The target is the thiol:disulfide interchange protein from Alphaproteobacteria bacterium.

Target sequence: MKKWQFVLAGALVSLNAFAAPMTIDVKTLPMDLSFERVKGDGSRNMYLFCDLDCSHCQRTESFLHSLDNVKIHTFVMPVASYHPDAPRKTNAIWCSEDKVKAWQEWYDMRALPADAKDCAAPLEKIDEYAHGQGIYLPAVIFEDGTTYTAEDFIYATRTPEMLKSLLDEHSAKKK

Starting binder: MEREFTPEEEKYYEIFEEAQEKGDFSGFIIPLQTDEDFEAFFSFAELYADRRTDDPEEKKDILEFLFYV

Every structure here, and every gain, loss or lack of change in binding, is a computed estimate rather than a measurement.

## Round 1

What does I30A/F67K do to the starting binder?

It is predicted to impair binding severely, so the starting design remains the reference, the best design so far. I30, in helix 2, lies against the target's S55 and makes a backbone hydrogen bond to it, while F67, in helix 4, rests on the target's E151 and I154. The variant cannot be placed reliably. Lost hydrophobic packing is a possible cause, but neither substitution can be singled out.

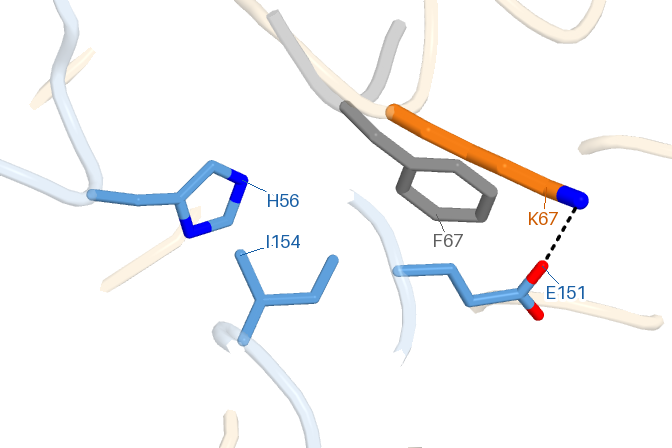
F67K near the target's H56, E151 and I154, with the old side chain in gray, the new one in orange and target residues in blue. In every panel, a dashed line is a polar contact in that particular model; some don't hold up in repeat predictions, and the text doesn't count them.

## Round 2

How does G27I/F67Y fare?

It scores below the reference and is dropped. G27, in helix 2, only grazes the target's D53. Isoleucine adds bulk and restricts the backbone there, while tyrosine adds a hydroxyl to the ring that meets the target's E151 and I154. Either could interfere, but the modelled complex is too uncertain to tell.

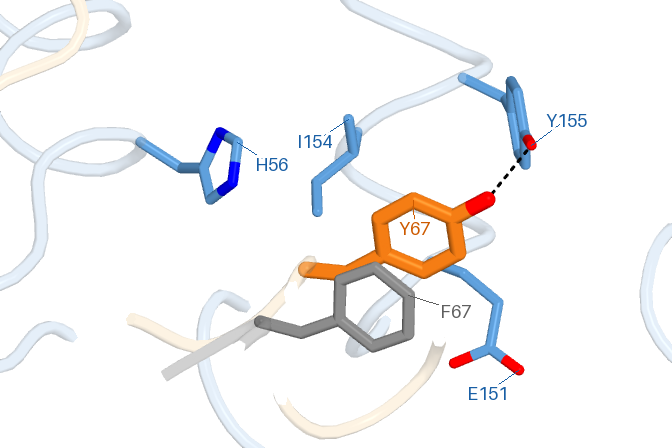
F67Y with the target's H56, E151, I154 and Y155.

## Round 3

What happens with F67S alone?

Predicted binding is reduced, and F67 stays. The small serine touches the target's A150 instead of E151 and I154. The binder's L66 gains a backbone hydrogen bond to the target's H56, but I30 loses its bond to S55 and F42 leaves E151. In this setting, serine apparently does not make up for the ring's packing.

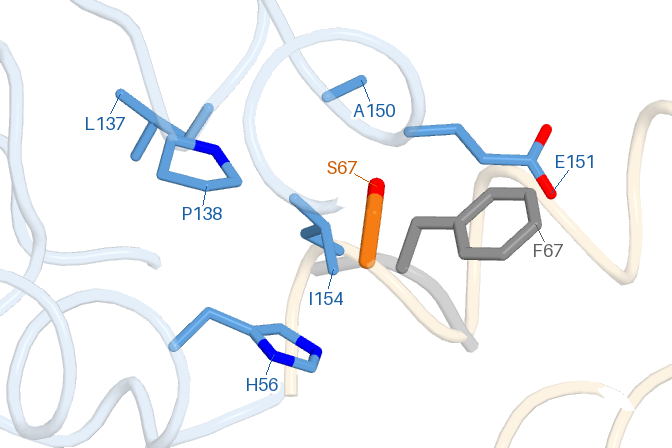
F67S among target residues including A150, E151 and I154.

## Round 4

What comes of E46P/V69I?

Predicted binding is essentially unchanged, and the reference stands. Position 46, in helix 3, has no lasting target contact with either residue. At the binder's C-terminus, isoleucine repeats valine's backbone hydrogen bond with the target's S55 and its packing on Y82, so the extra carbon seems to add little.

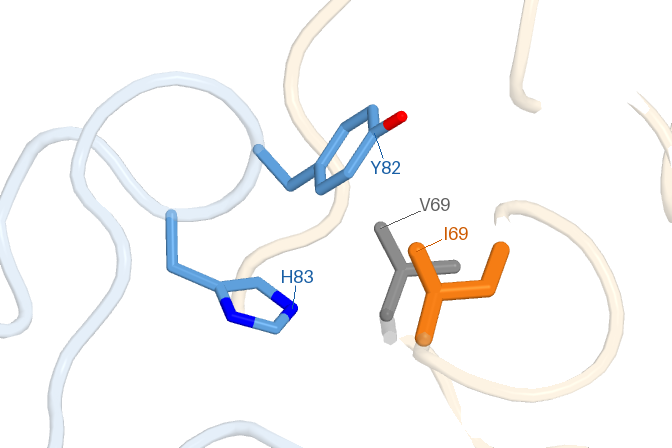
V69I beside the target's Y82 and H83.

## Round 5

What is the effect of F25N, in helix 2?

The variant is predicted to bind more weakly and is set aside. F25 forms a backbone-to-backbone hydrogen bond with the target's Y82. Asparagine could in principle do the same, yet no dependable binding arrangement emerges. The aromatic side chain may help hold this stretch of backbone in place.

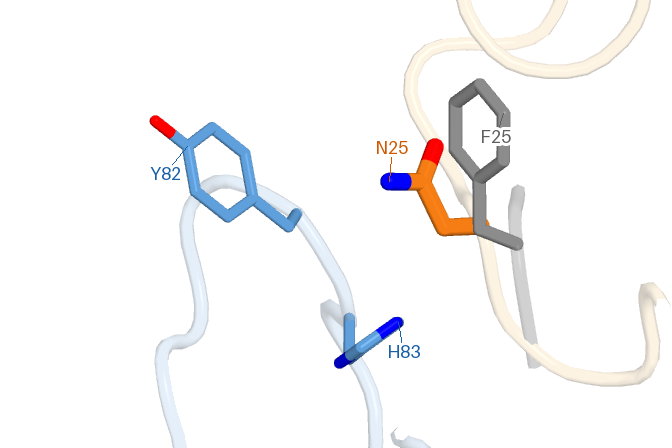
F25N next to the target's Y82 and H83.

## Round 6

Does Y68L, in helix 4, make a difference?

It is predicted to improve binding and becomes the new reference. Leucine sits against the same target residues as tyrosine, V79, Y82 and L137, and the binder's S26 now also packs against the target's D53. A compact, nonpolar side chain may fit this hydrophobic pocket more easily here, though the similar contacts leave the cause open.

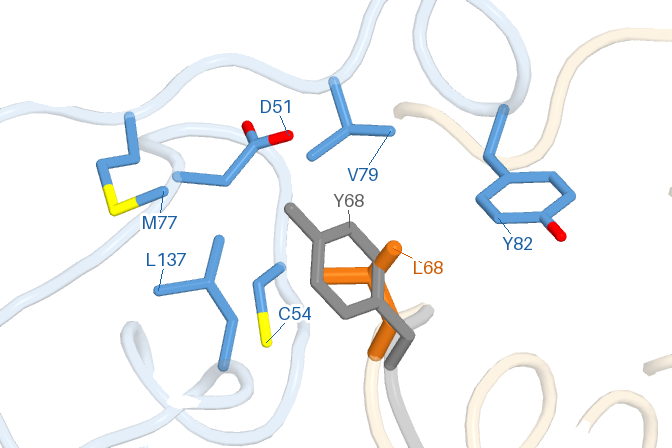
Y68L with target residues including V79, Y82 and L137.

## Round 7

Where does I30P/L68Y leave the design?

It scores below the reference, which keeps I30 and L68. Proline, which has no backbone NH, loses both the hydrogen bond and the packing that I30 has with the target's S55. Tyrosine adds a hydrogen bond to the target's D51 and contact with H83, and the binder's F25, G27 and F28 gain backbone bonds. More hydrogen bonds evidently need not mean a better prediction, and either substitution could be responsible.

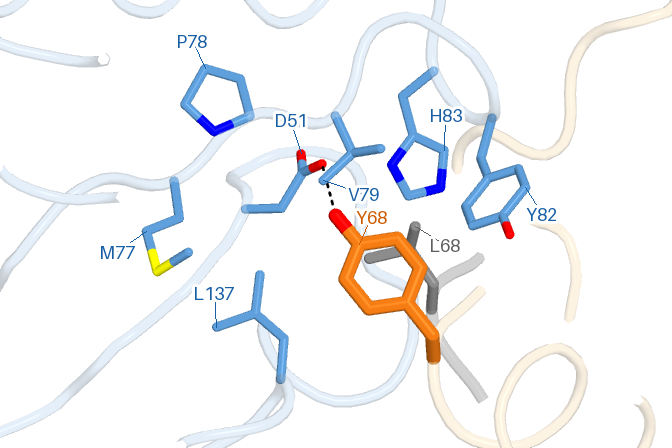
L68Y with target residues including D51, V79, Y82, H83 and L137.

## Round 8

How does D50E/V69L compare?

It scores about level with the reference and is not kept. Position 50, in helix 3, stays clear of the target. L69 retains backbone hydrogen bonding with the target's S55 but no longer packs on Y82. The binder's L68 gains a backbone bond to the target's H83 while I30 loses its bond to S55, so these small exchanges may cancel.

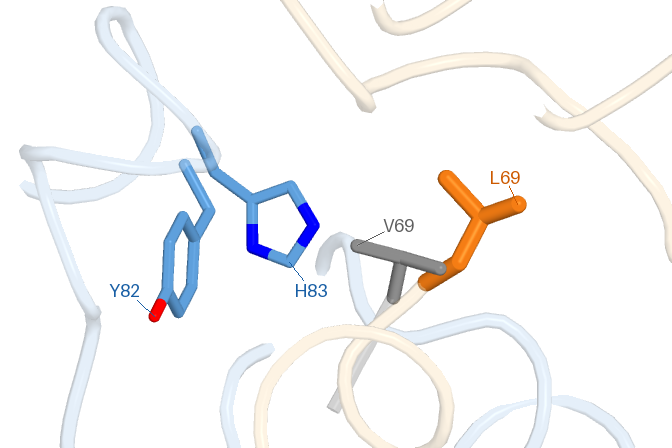
V69L near the target's Y82 and H83.

## Round 9

What does E64R/F67S do in helix 4?

Predicted binding is improved, and both substitutions enter the reference. R64 keeps glutamate's contact with the target's Y136 and also reaches A150. S67 gives up E151 and I154, instead touching A150 and hydrogen bonding to the backbone of the target's L137. The binder shifts, with F28 and I29 taking over from I30 in bonding to the target's S55.

F67S alone impaired predicted binding in round 3, so its effect seems to depend on context: perhaps R64, the L68 now present, or the new position of the binder.

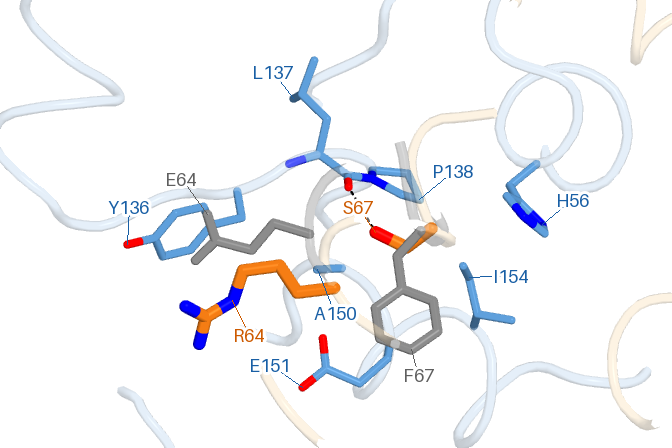
E64R/F67S with target residues including Y136, L137, A150, E151 and I154.

## Round 10

What follows from R52K/F65I?

This pair is predicted to bind more tightly and is carried forward. Position 52, in helix 3, remains positively charged and off the interface. In helix 4, I65 packs against the target's Y82 just as F65 does, so that contact does not require an aromatic ring. The contacts do not explain the gain or show which substitution provides it.

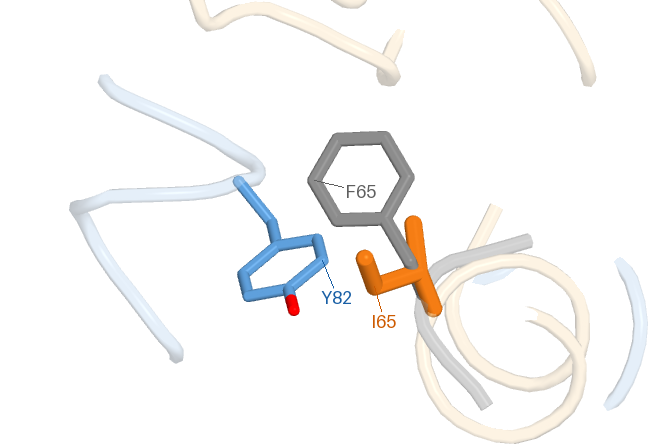
F65I beside the target's Y82.

## Round 11

How does the design respond to I29M/L68Y?

It scores far below the reference, and both substitutions are discarded. I29, in helix 2, packs on the target's D53 and R110 and makes a backbone hydrogen bond to S55, whereas M29 touches H83 instead. Y68 loses leucine's packing on the target's C54 and H83. The binder moves, and F25 loses its backbone bond with the target's Y82. Displacement of helix 2 plausibly accounts for the drop, without implicating either substitution alone.

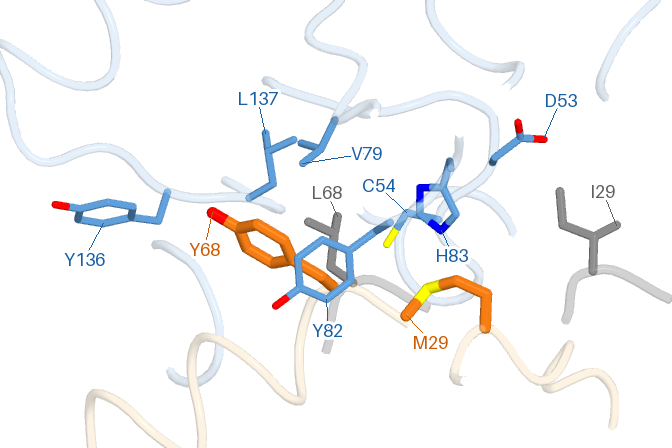
I29M/L68Y with target residues including D53, C54, Y82, H83 and L137.

## Round 12

What is the result of P31V/S67A?

The pair is predicted to improve binding and gives the new reference. A67 still touches the target's A150, but lacks serine's hydrogen bond to the L137 backbone and its contact with I154. Position 31, in helix 2, makes no sustained target contact either way. Since the contacts offer no clear explanation, the benefit may lie within the binder: alanine favors helices more than serine does, and replacing proline restores a backbone NH.

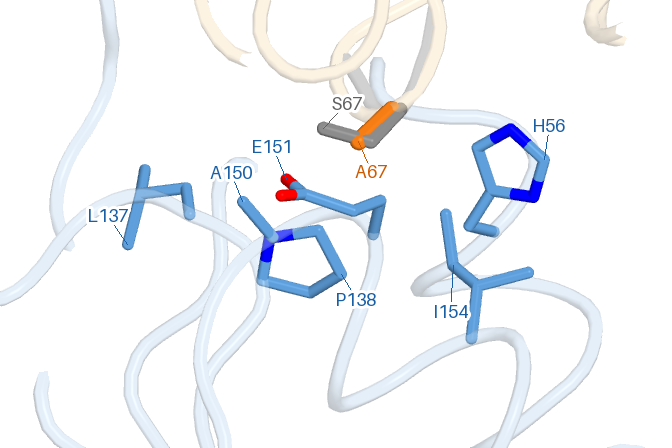
S67A among target residues including L137, A150 and I154.

## Round 13

What about I29M/K60R?

Predicted binding is about the same, so the reference is retained. This time M29 keeps isoleucine's contact with the target's D53 and its backbone bond to S55, and adds packing on S55 and Q58. In helix 4, R60 only brushes the target's E151, with which K60 forms a salt bridge. Gain and loss may offset each other, and methionine at 29 does not always bring the setback of round 11.

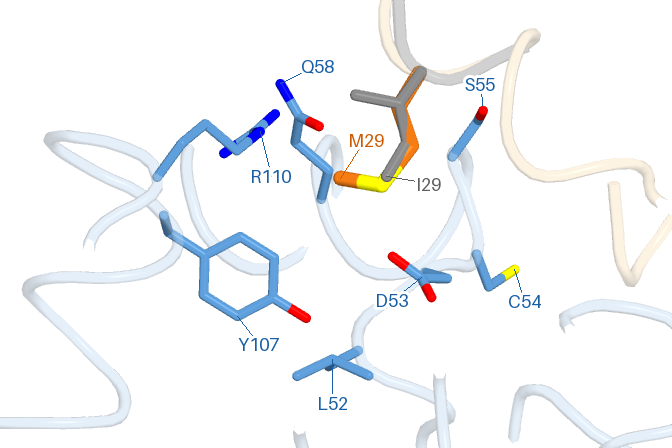
I29M with target residues including D53, S55, Q58 and R110.

## Round 14

Does A40T, in helix 3, change anything?

Predicted binding hardly moves, and A40 stays. Neither alanine nor threonine holds a contact with the target, so the added hydroxyl and methyl groups presumably have nothing to contribute to the interface.

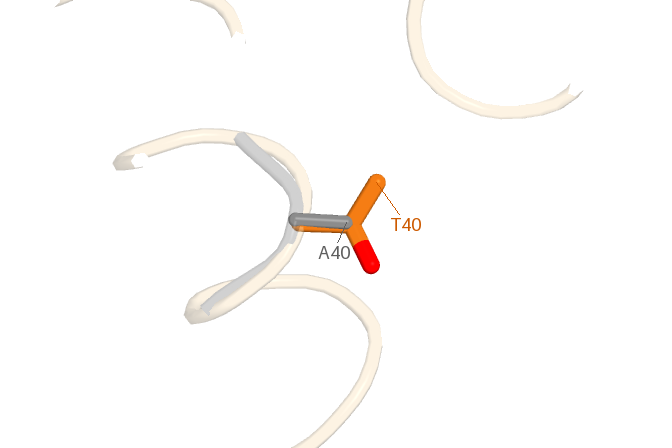
A40T, with no target residue close enough to be drawn.

## Round 15

How does S26N/L66F turn out?

It scores roughly even with the reference and is not adopted. S26, in helix 2, only skims the target, while the longer N26 hydrogen bonds to the target's D53 and H83. F66 keeps leucine's backbone bond to the target's H56. However, the binder's K60 loses its salt bridge with E151 and L68 its packing on H83, which may cancel the new bonds.

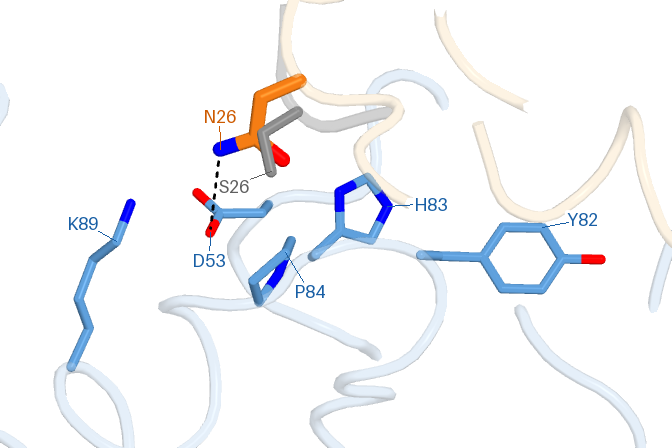
S26N with target residues including D53, Y82, H83 and P84.

## Round 16

What happens when helix 4 carries L66F/L68Y?

Predicted binding is effectively unchanged, and both leucines remain. F66 again preserves the backbone bond to the target's H56. Y68 gives up packing on the target's C54 and H83 but hydrogen bonds to the L137 backbone, and the binder's I29 gains contacts with the target's Q58 and R110. Tyrosine can therefore be accommodated at 68 in some settings.

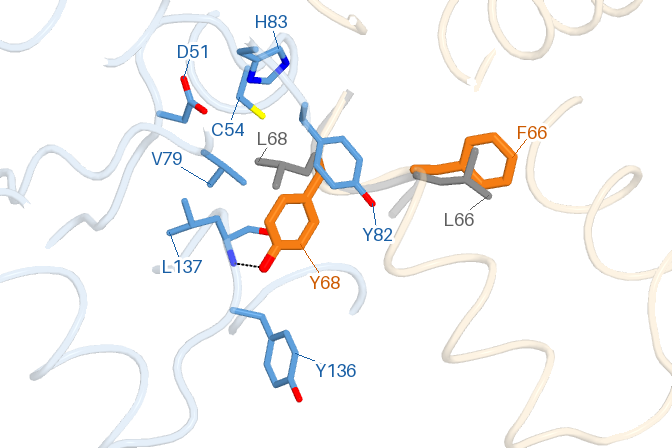
L66F/L68Y with target residues including C54, V79, Y82, H83 and L137.

## Round 17

What does G23D/E46A do?

It is predicted to impair binding and is rejected. Loop position 23 lies at the edge of the interface, lightly touching the target's S81 and P84 with either residue. E46, unengaged in round 4, hydrogen bonds to the target's Y155 in the reference, and alanine cannot replace that bond. The binder's E39 and K60 also lose their salt bridges to the target's R158 and E151. These polar losses are a plausible cause, though replacing the flexible glycine may matter too.

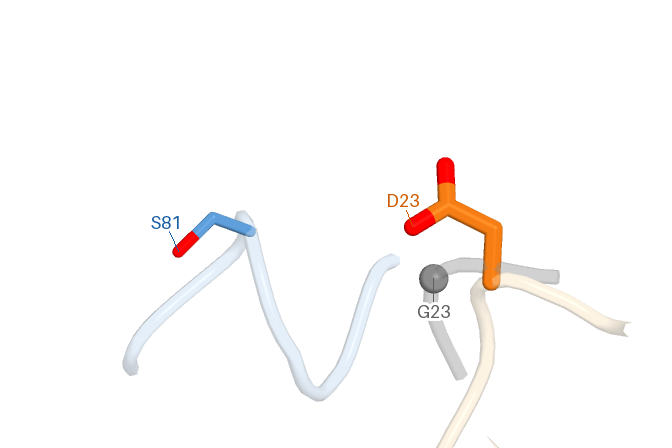
G23D near the target's S81.

## What the predictions favor

The best design comes from round 12. It differs from the start by P31V/R52K/E64R/F65I/F67A/Y68L, scores far above it and has a confidently modelled interface.

Final binder: MEREFTPEEEKYYEIFEEAQEKGDFSGFIIVLQTDEDFEAFFSFAELYADRKTDDPEEKKDILRILALV

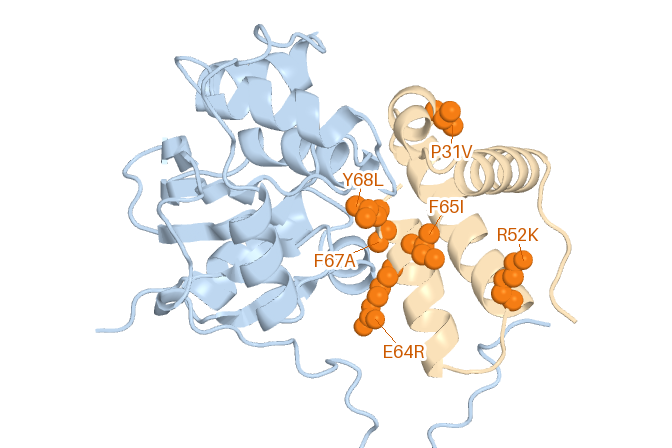
The whole final complex, with the target in pale blue, the binder in pale orange and side chains that differ from the start as orange spheres.

The predictions favor a hydrophobic residue at binder position 68, in the pocket formed by the target's C54, V79, Y82, H83 and L137. Leucine does best, while tyrosine is tolerated only in some settings. Nearby, I65 and F25 provide nonpolar packing on the target's Y82. A small residue at 67 suits the target's A150 when accompanied by L68 and by R64, whose long side chain lies along the target's Y136 and A150.

Backbone hydrogen bonds run from the binder's F25 to the target's Y82, F28 and I29 to S55, L66 to H56, and L68 to H83. The binder's aromatic F38, F41 and F42 cover the target's H56 and nearby surface, though none is varied here. Around them, the acidic D35, E39 and E46 pair with the target's R59, R158 and Y155, and the basic K60 with E151.

The predictions argue against asparagine at 25, serine at 67 without supporting changes, and combinations that pull helix 2 from the target's D53 and S55 or strip away the outer polar contacts. They also caution against judging a substitution by added hydrogen bonds alone.